# A nanobody at the helical face of FlbD

The target is the flagellar protein FlbD from Actinomycetes: MIIVTRLNDTQFAINPDLIERIHANPDTTLIMVDGANFIVTETMAEVIERIASYRAHVIALAYDTQGEEIPRGPRKL

The starting binder is a nanobody: DVQLVESGGGLVQPGGSLRLSCAASGFIDSITFMGWFRQAPGKEREFIGAILRLSGSTFYAVSVKGRFTISRDNSKNTLYLQMNSLRPEDTAVYYCAAEVIDLDTLTFYTYWGQGTLVTVSS

Predicted structure:
């Protein structure tokens, strides 16, 4: 989950795995796989970095707690 | 595609220091984070630390926190790992990794270097 902010300054959590597309025109719009759209105050670069941070921490946890091999799927998802 | 080349490995005595480098090339503008991993003989690959591209924020595995520091030189597209207070258990092949985003498909890819060997031994 990542936290993002609506234009009215209210926050909500979103599952980044369910984001299909991100548009920046002029506000950042998150287009979900189910067709829902959310307009957020964060820039596209900020949203991408939050997704990247989430993914990096998940990977770090997987290698710290279980010592498992890297799954073959992440090379070209 | 992104290519990663590690260098700087070698033999070092316990308590010593070593700095590893990872040169990134290719389509590097889409890198979202870079990190270091290691694999000791007979063990699973282990996370060491990562740096986020936009903010430069870093985080580390507990086993190396306080001893290892990640930094970068954006003008050379190079990631560094400064290793201090080295111990025999730090002996491993050290790998650089980068995560890349394809913005058109919102798809993430992980690229790995070939590794550089660090041996900590008297």
């Amino acid at each position: 989950m990542i936290i993002v902010t609506r234009l009215n300054d209210t926050q909500f959590a979103i599952n980044p795995d369910l984001i299909e597309r991100i548009h920046a025109n002029p506000d950042t719009t998150l287009i979900m796989v189910d067709g829902a759209n959310f307009i957020v105050t964060e820039t596209m670069a900020e949203v991408i970095e939050r997704i990247a941070s989430y993914r990096a921490h998940v990977i770090a946890l997987a290698y710290d707690t279980q010592g498992e091999e890297i799954p073959r799927g992440p090379r070209k998802l | 595609d992104v290519q990663l080349v590690e260098s700087g490995g070698g033999l070092v005595q316990p308590g010593g220091s070593l700095r590893l480098s990872c040169a990134a090339s290719g389509f590097i503008d889409s890198i979202t984070f870079m990190g270091w991993f290691r694999q000791a003989p007979g063990k699973e690959r282990e996370f060491i630390g990562a740096i986020l591209r936009l903010s430069g924020s870093t985080f580390y595995a507990v086993s190396v926190k306080g001893r290892f520091t990640i930094s970068r030189d954006n003008s050379k597209n190079t990631l560094y790992l400064q290793m201090n207070s080295l111990r025999p258990e730090d002996t491993a092949v050290y790998y650089c990794a980068a995560e890349v985003i394809d913005l058109d498909t919102l798809t993430f890819y992980t690229y790995w270097g070939q590794g550089t060997l660090v041996t900590v031994s008297s």

The site follows the target's helix from Met44 to Tyr63 into the next loop and includes its Ile19 to Ile22 segment. The nanobody meets it with its three binding loops (CDR1 to CDR3) and its framework. Numbering is sequential along each chain, without an antibody scheme. All structures and effects here are computed predictions, plausible but untested by experiment.

## The CDR3 edge and the target's Glu49 and Arg55

Mutating Thr105 to Asn and Tyr109 to Ile in CDR3 leaves predicted binding essentially unchanged. Residue 105 only grazes target Glu20 in either form, and neither residue at 109 has a steady partner. The starting design remains the running best.

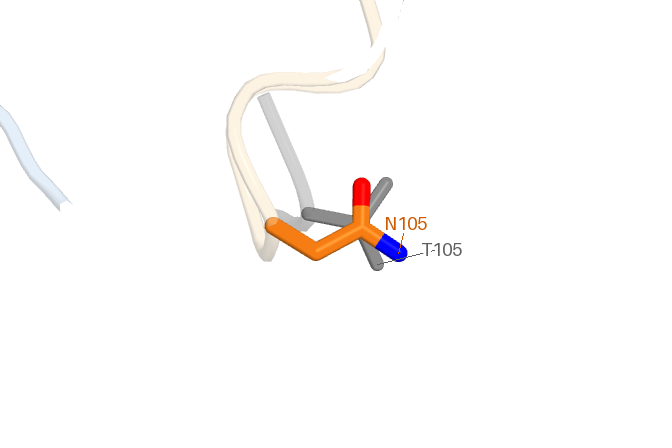
Thr105 to Asn, with the old side chain gray and the new one orange; target residues, blue in close-ups, are too distant to appear here. Only one of the repeated predictions is pictured each time, with dashes for its possible hydrogen bonds; only those that persist from model to model count as bonds in the text.

Ser55 to His, in CDR2, greatly reduces predicted binding. The serine hydrogen-bonds to target Glu49 through both backbone and side chain, whereas the variant has no reliable placement. In this setting, a ring may be a poor substitute for the small hydroxyl.

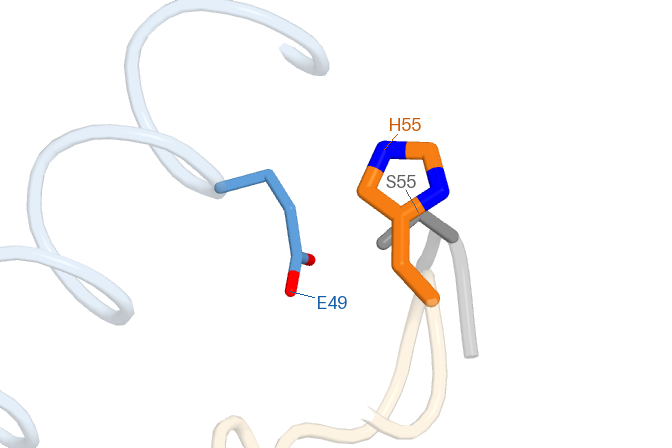
Binder Ser55 to His, beside target Glu49.

Pairing Ser55 to Arg with Glu99 to Val has a strongly negative predicted effect. No convincing complex emerges. The variant removes both the hydroxyl facing target Glu49 and CDR3's salt bridge to target Arg55, so either loss could be responsible.

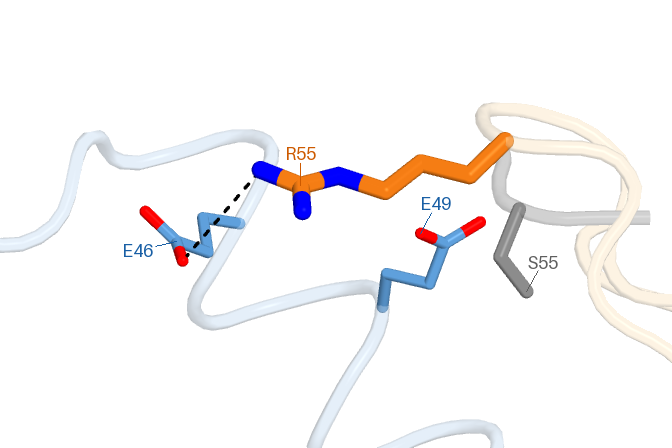
Binder Ser55 to Arg, with target Glu46 and Glu49.

## CDR3 between strand and helix

With Glu99 to Asp and Leu106 to Ile, the modelled interaction gets stronger. The shorter acid keeps the salt bridge to target Arg55, while residue 106 shifts from target Ile19 and Ile22 to Glu20, Arg21 and Ile22. Binder Phe33 also gains contact with target Arg55 and Ile59. This suggests a closer fit, though neither mutation can be credited alone. Both enter the running best.

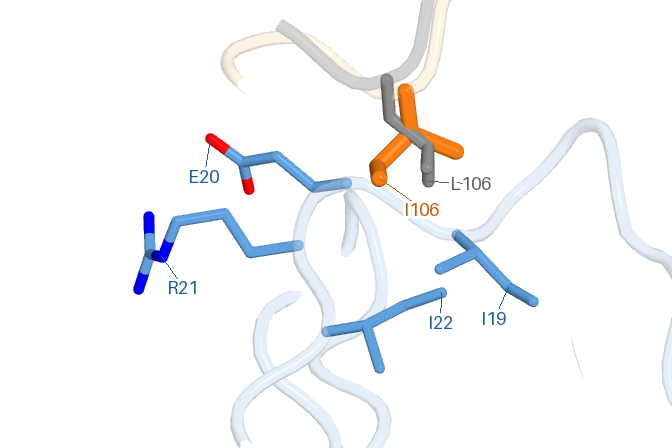
Leu106 to Ile, with target Ile19, Glu20, Arg21 and Ile22.

Thr110 to Ile improves predicted binding and is carried forward. Threonine only brushes target Arg55 and Ile59, but isoleucine rests against Ile59. Replacing a hydroxyl with a larger hydrocarbon group probably buries more of this nonpolar surface.

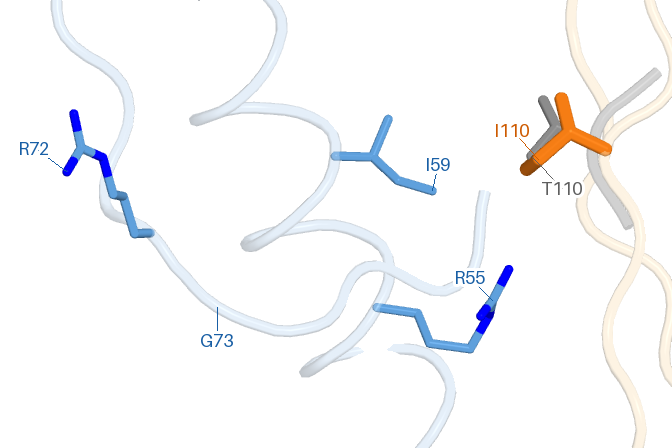
Thr110 to Ile, with target Arg55, Ile59, Arg72 and Gly73.

Phe108 to Gln is predicted to weaken binding sharply. The ring lies against target Ile51 and Arg55, and without it the binder's position becomes uncertain. A flexible polar amide presumably cannot replace a broad hydrophobic face.

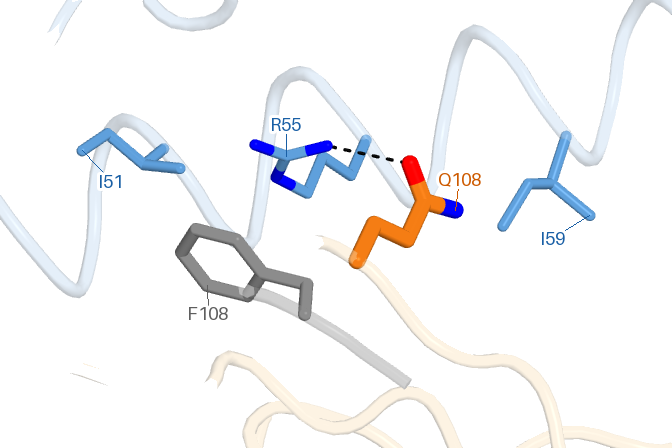
Phe108 to Gln, with target Ile51, Arg55 and Ile59.

## CDR2 and the start of the helix

Ser55 to His, now with Asp102 to Asn, has a positive predicted effect, and both join the running best. His55 keeps the backbone hydrogen bond to target Glu49 and leans against that residue, while binder Leu52 gains contact with target Ala52. Residue 102 in CDR3 has no steady partner before or after. Since histidine alone is harmful in the starting design, its effect seems to depend on Asn102 or the earlier CDR3 mutations; the contacts do not show how.

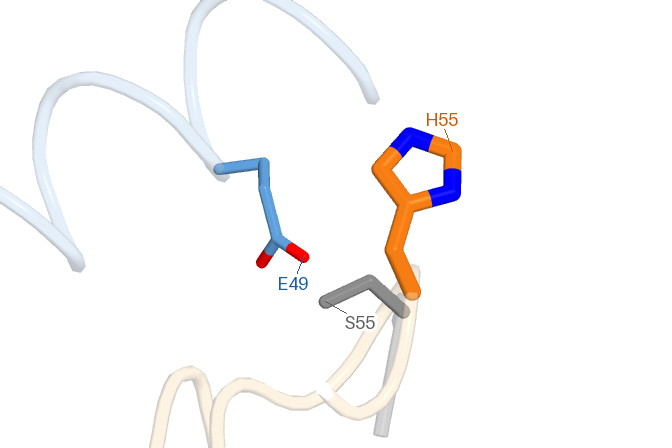
Binder Ser55 to His, next to target Glu49.

Leu52 to Thr with Leu54 to Glu makes the modelled interaction much weaker. Thr52 adds a hydrogen bond to target Glu49 but loses target Ala52, and Glu54 gives up the leucine's packing against target Ala45 and Glu46. Lost hydrophobic contact and an acid placed near two target glutamates probably outweigh the new bond.

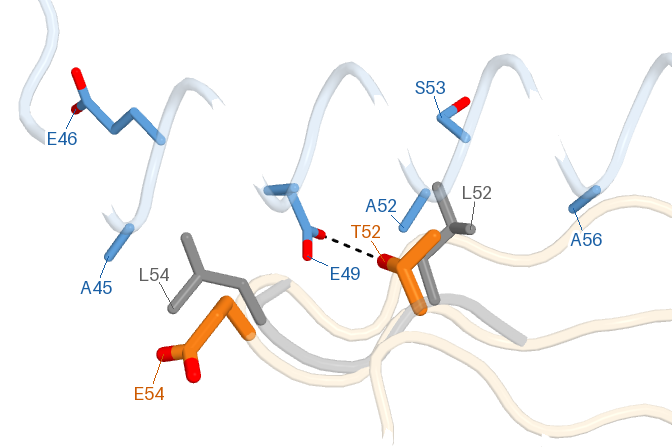
Leu52 to Thr and Leu54 to Glu, with target Ala45, Glu46, Glu49, Ala52, Ser53 and Ala56.

## The loops around the middle of the helix

Predicted binding is greatly reduced by Phe33 to Arg together with Ile110 to Phe. In CDR1, Phe33 covers target Ala52, Arg55, Ala56 and Ile59, sharing the last with binder Ile110. The variant cannot be placed reliably, perhaps through repulsion from target Arg55 or crowding at binder position 110.

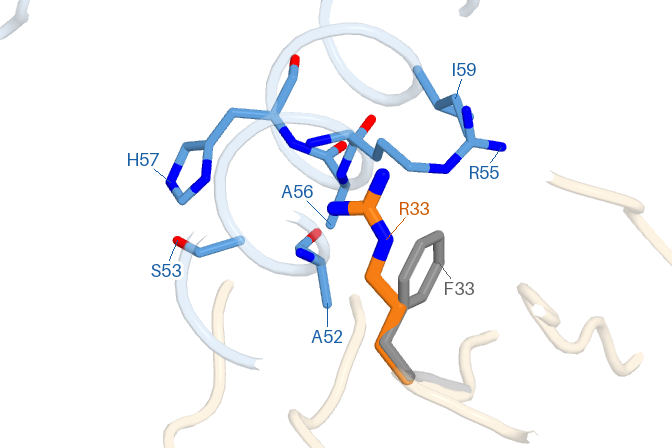
Phe33 to Arg, overlaid on the earlier design's pose, with target residues including Ala52, Arg55, Ala56 and Ile59.

Combining Phe33 to Trp, Val100 to Thr and Leu103 to Ile leaves predicted binding about the same, so none is kept. Trp33 retains target Ala52, Ala56 and Ile59 but not Arg55. Ile103 meets target Met44 and Ile48, where leucine only skims Ile48, and residue 100 has no lasting contact. Added packing at one spot need not improve the whole.

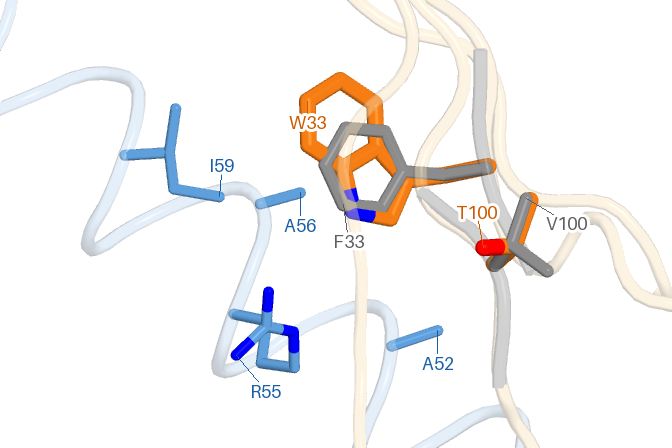
Phe33 to Trp and Val100 to Thr, with target Ala52, Arg55, Ala56 and Ile59.

For Asp99 to Gly with Leu103 to Val, the predicted effect is strongly negative. No dependable binding mode remains. Leu103 hardly reaches target Ile48, so the likelier cause is glycine, which removes the salt bridge to target Arg55 and may loosen the loop.

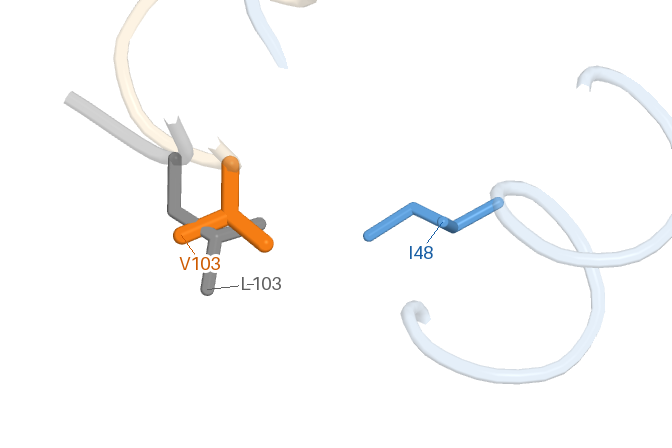
Leu103 to Val, beside target Ile48.

A variant carrying Arg53 to Lys, His55 to Tyr and Asp99 to Lys is predicted to bind far more weakly. Its placement is unresolved. In the running best, binder Arg53 only grazes target Glu49, while His55 packs against it. Lysine at 99 would turn the attraction to target Arg55 into repulsion, a plausible cause, though the bulkier tyrosine may contribute.

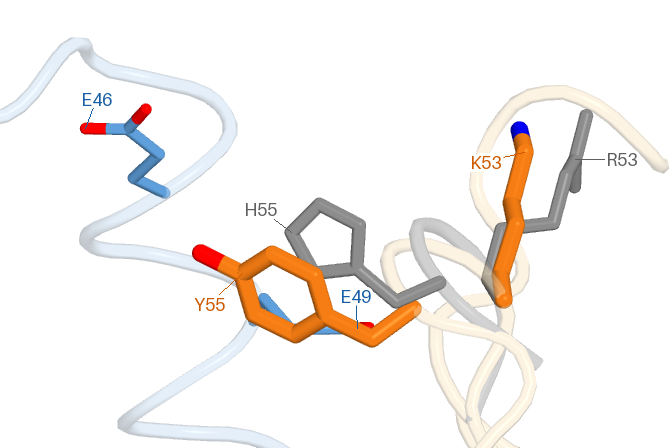
His55 to Tyr and Arg53 to Lys, overlaid on the earlier design's pose, with target Glu46 and Glu49.

Phe33 to Trp and Val100 to Thr, this time with Tyr109 to Thr, strengthen the modelled interaction, and all three are adopted. Trp33 again covers target Ala52, Ala56 and Ile59. Binder Leu103 gains target Met44, binder Leu52 loses target Ala52, and residues 100 and 109 make no steady contact. The difference from the earlier tryptophan variant lies in having Thr109 and retaining Leu103, but the contacts do not explain the benefit.

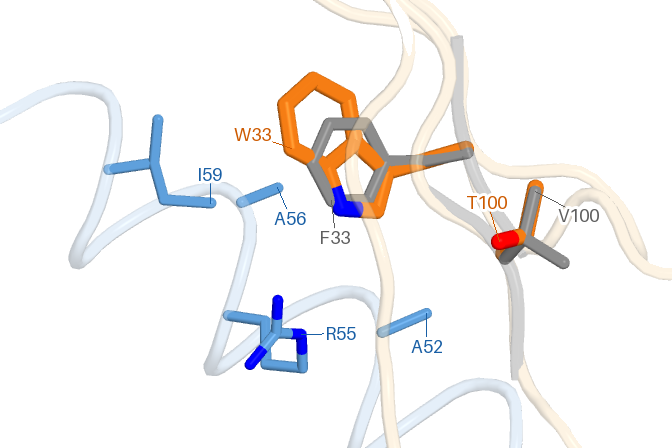
Phe33 to Trp and Val100 to Thr, shown with target Ala52, Arg55, Ala56 and Ile59.

## Hydrophobic side chains in and around the interface

Phe108 to Glu sharply reduces predicted binding. The ring's packing against target Ile51 and Arg55 is gone, and no well-defined complex is found. An acid could in principle pair with the arginine, but as with glutamine, nonpolar surface appears to matter more.

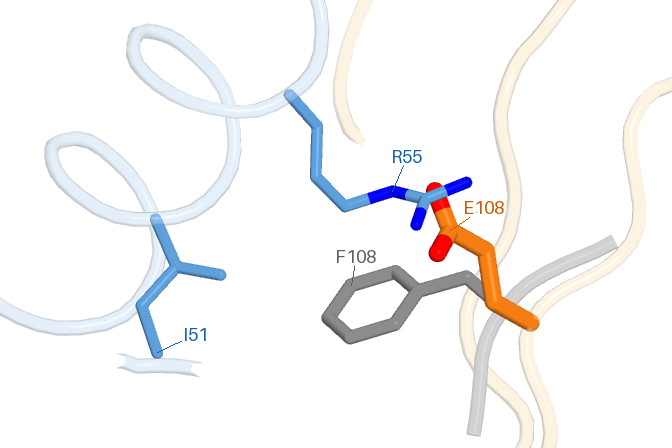
Phe108 to Glu, overlaid on the earlier design's pose, with target Ile51 and Arg55.

With Leu52 to Tyr, the modelled interaction gets far weaker. Leucine fits against target Glu49 and Ser53, whereas the variant finds no clear position. The longer, rigid ring may not fit so close to the helix.

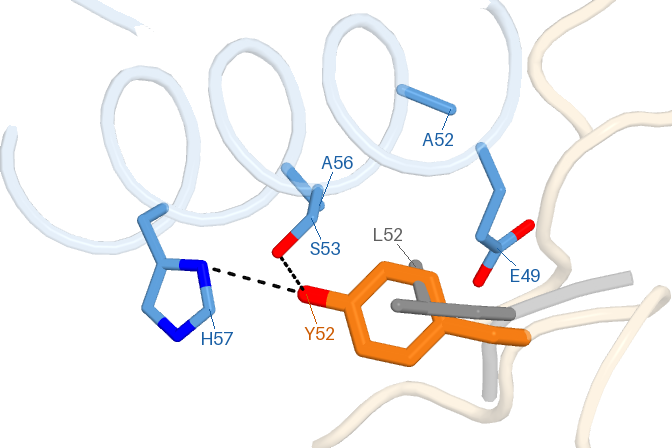
Leu52 to Tyr, with target Glu49, Ala52, Ser53, Ala56 and His57.

Together, Gly56 to Lys, Phe59 to Met and Phe108 to Ile have a large negative predicted effect. Gly56 scarcely contacts target Glu49, but Phe59 covers target Ala56, His57 and Ala60, and Phe108 covers target Ile51 and Arg55. Losing two rings could explain why this variant cannot be placed with confidence, although no mutation is isolated.

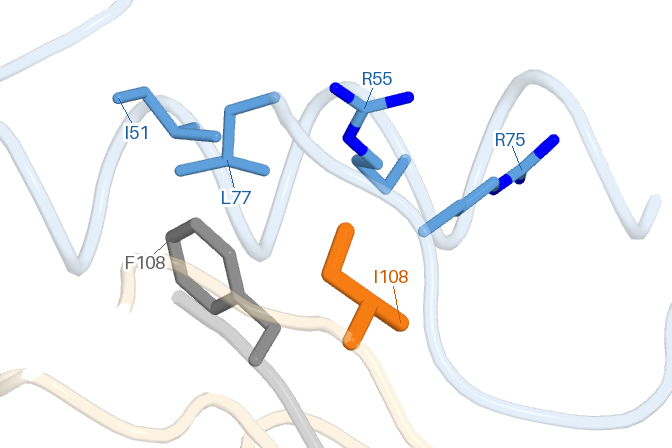
Phe108 to Ile, with target Ile51, Arg55, Arg75 and Leu77.

Ile28 to Thr, in CDR1, leaves predicted binding effectively unchanged and is not retained. Neither residue steadily touches the target. Binder Leu103 loses target Met44, suggesting that this contact is dispensable.

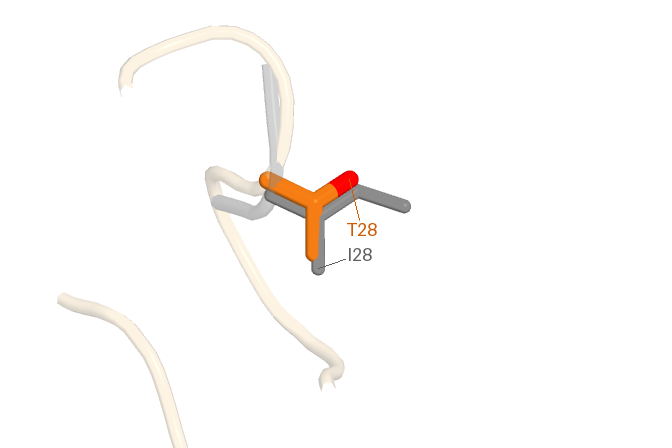
Ile28 to Thr, with no target residue near enough to draw.

## The whole interface

The overall best design is: DVQLVESGGGLVQPGGSLRLSCAASGFIDSITWMGWFRQAPGKEREFIGAILRLHGSTFYAVSVKGRFTISRDNSKNTLYLQMNSLRPEDTAVYYCAADTINLDTITFTIYWGQGTLVTVSS

It carries Phe33 to Trp, Ser55 to His, Glu99 to Asp, Val100 to Thr, Asp102 to Asn, Leu106 to Ile, Tyr109 to Thr and Thr110 to Ile. Predicted binding is greatly improved over the start, with moderate confidence in the modelled interface.

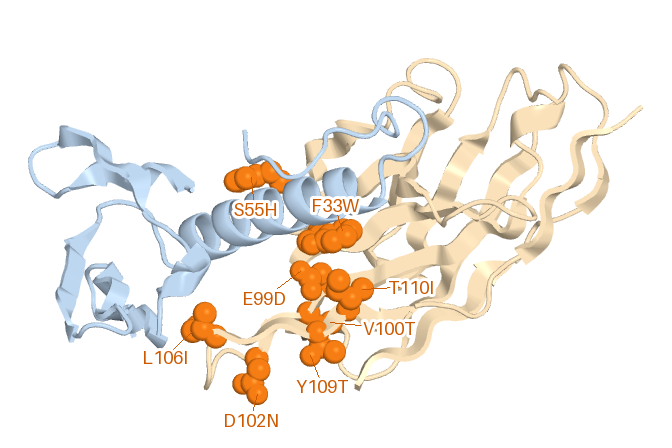
The final complex, with the target pale blue, the binder pale orange and the mutated side chains as orange spheres.

The predictions favor hydrophobic cover along the helix: an aromatic residue at binder position 33 over target Ala52, Ala56 and Ile59, phenylalanine at 108 against target Ile51 and Arg55, and isoleucine at 110 on target Ile59. Binder Phe59 extends this cover, and Ile106 lies along the target's strand. Framework residues Phe37, Arg45, Phe47 and Trp112, never varied, meet target Tyr63.

They also favor an acid at binder position 99 opposite target Arg55, and leucines at 52 and 54 around target Glu49. Binder His55, which hydrogen-bonds to target Glu46 and Glu49 in the final model, is favored only alongside other mutations. The predictions argue against polar replacements at 108 and a large ring at 52. Less certainly, because these come only in combinations, they disfavor losing the acid at 99, arginine at 33 and glutamate at 54.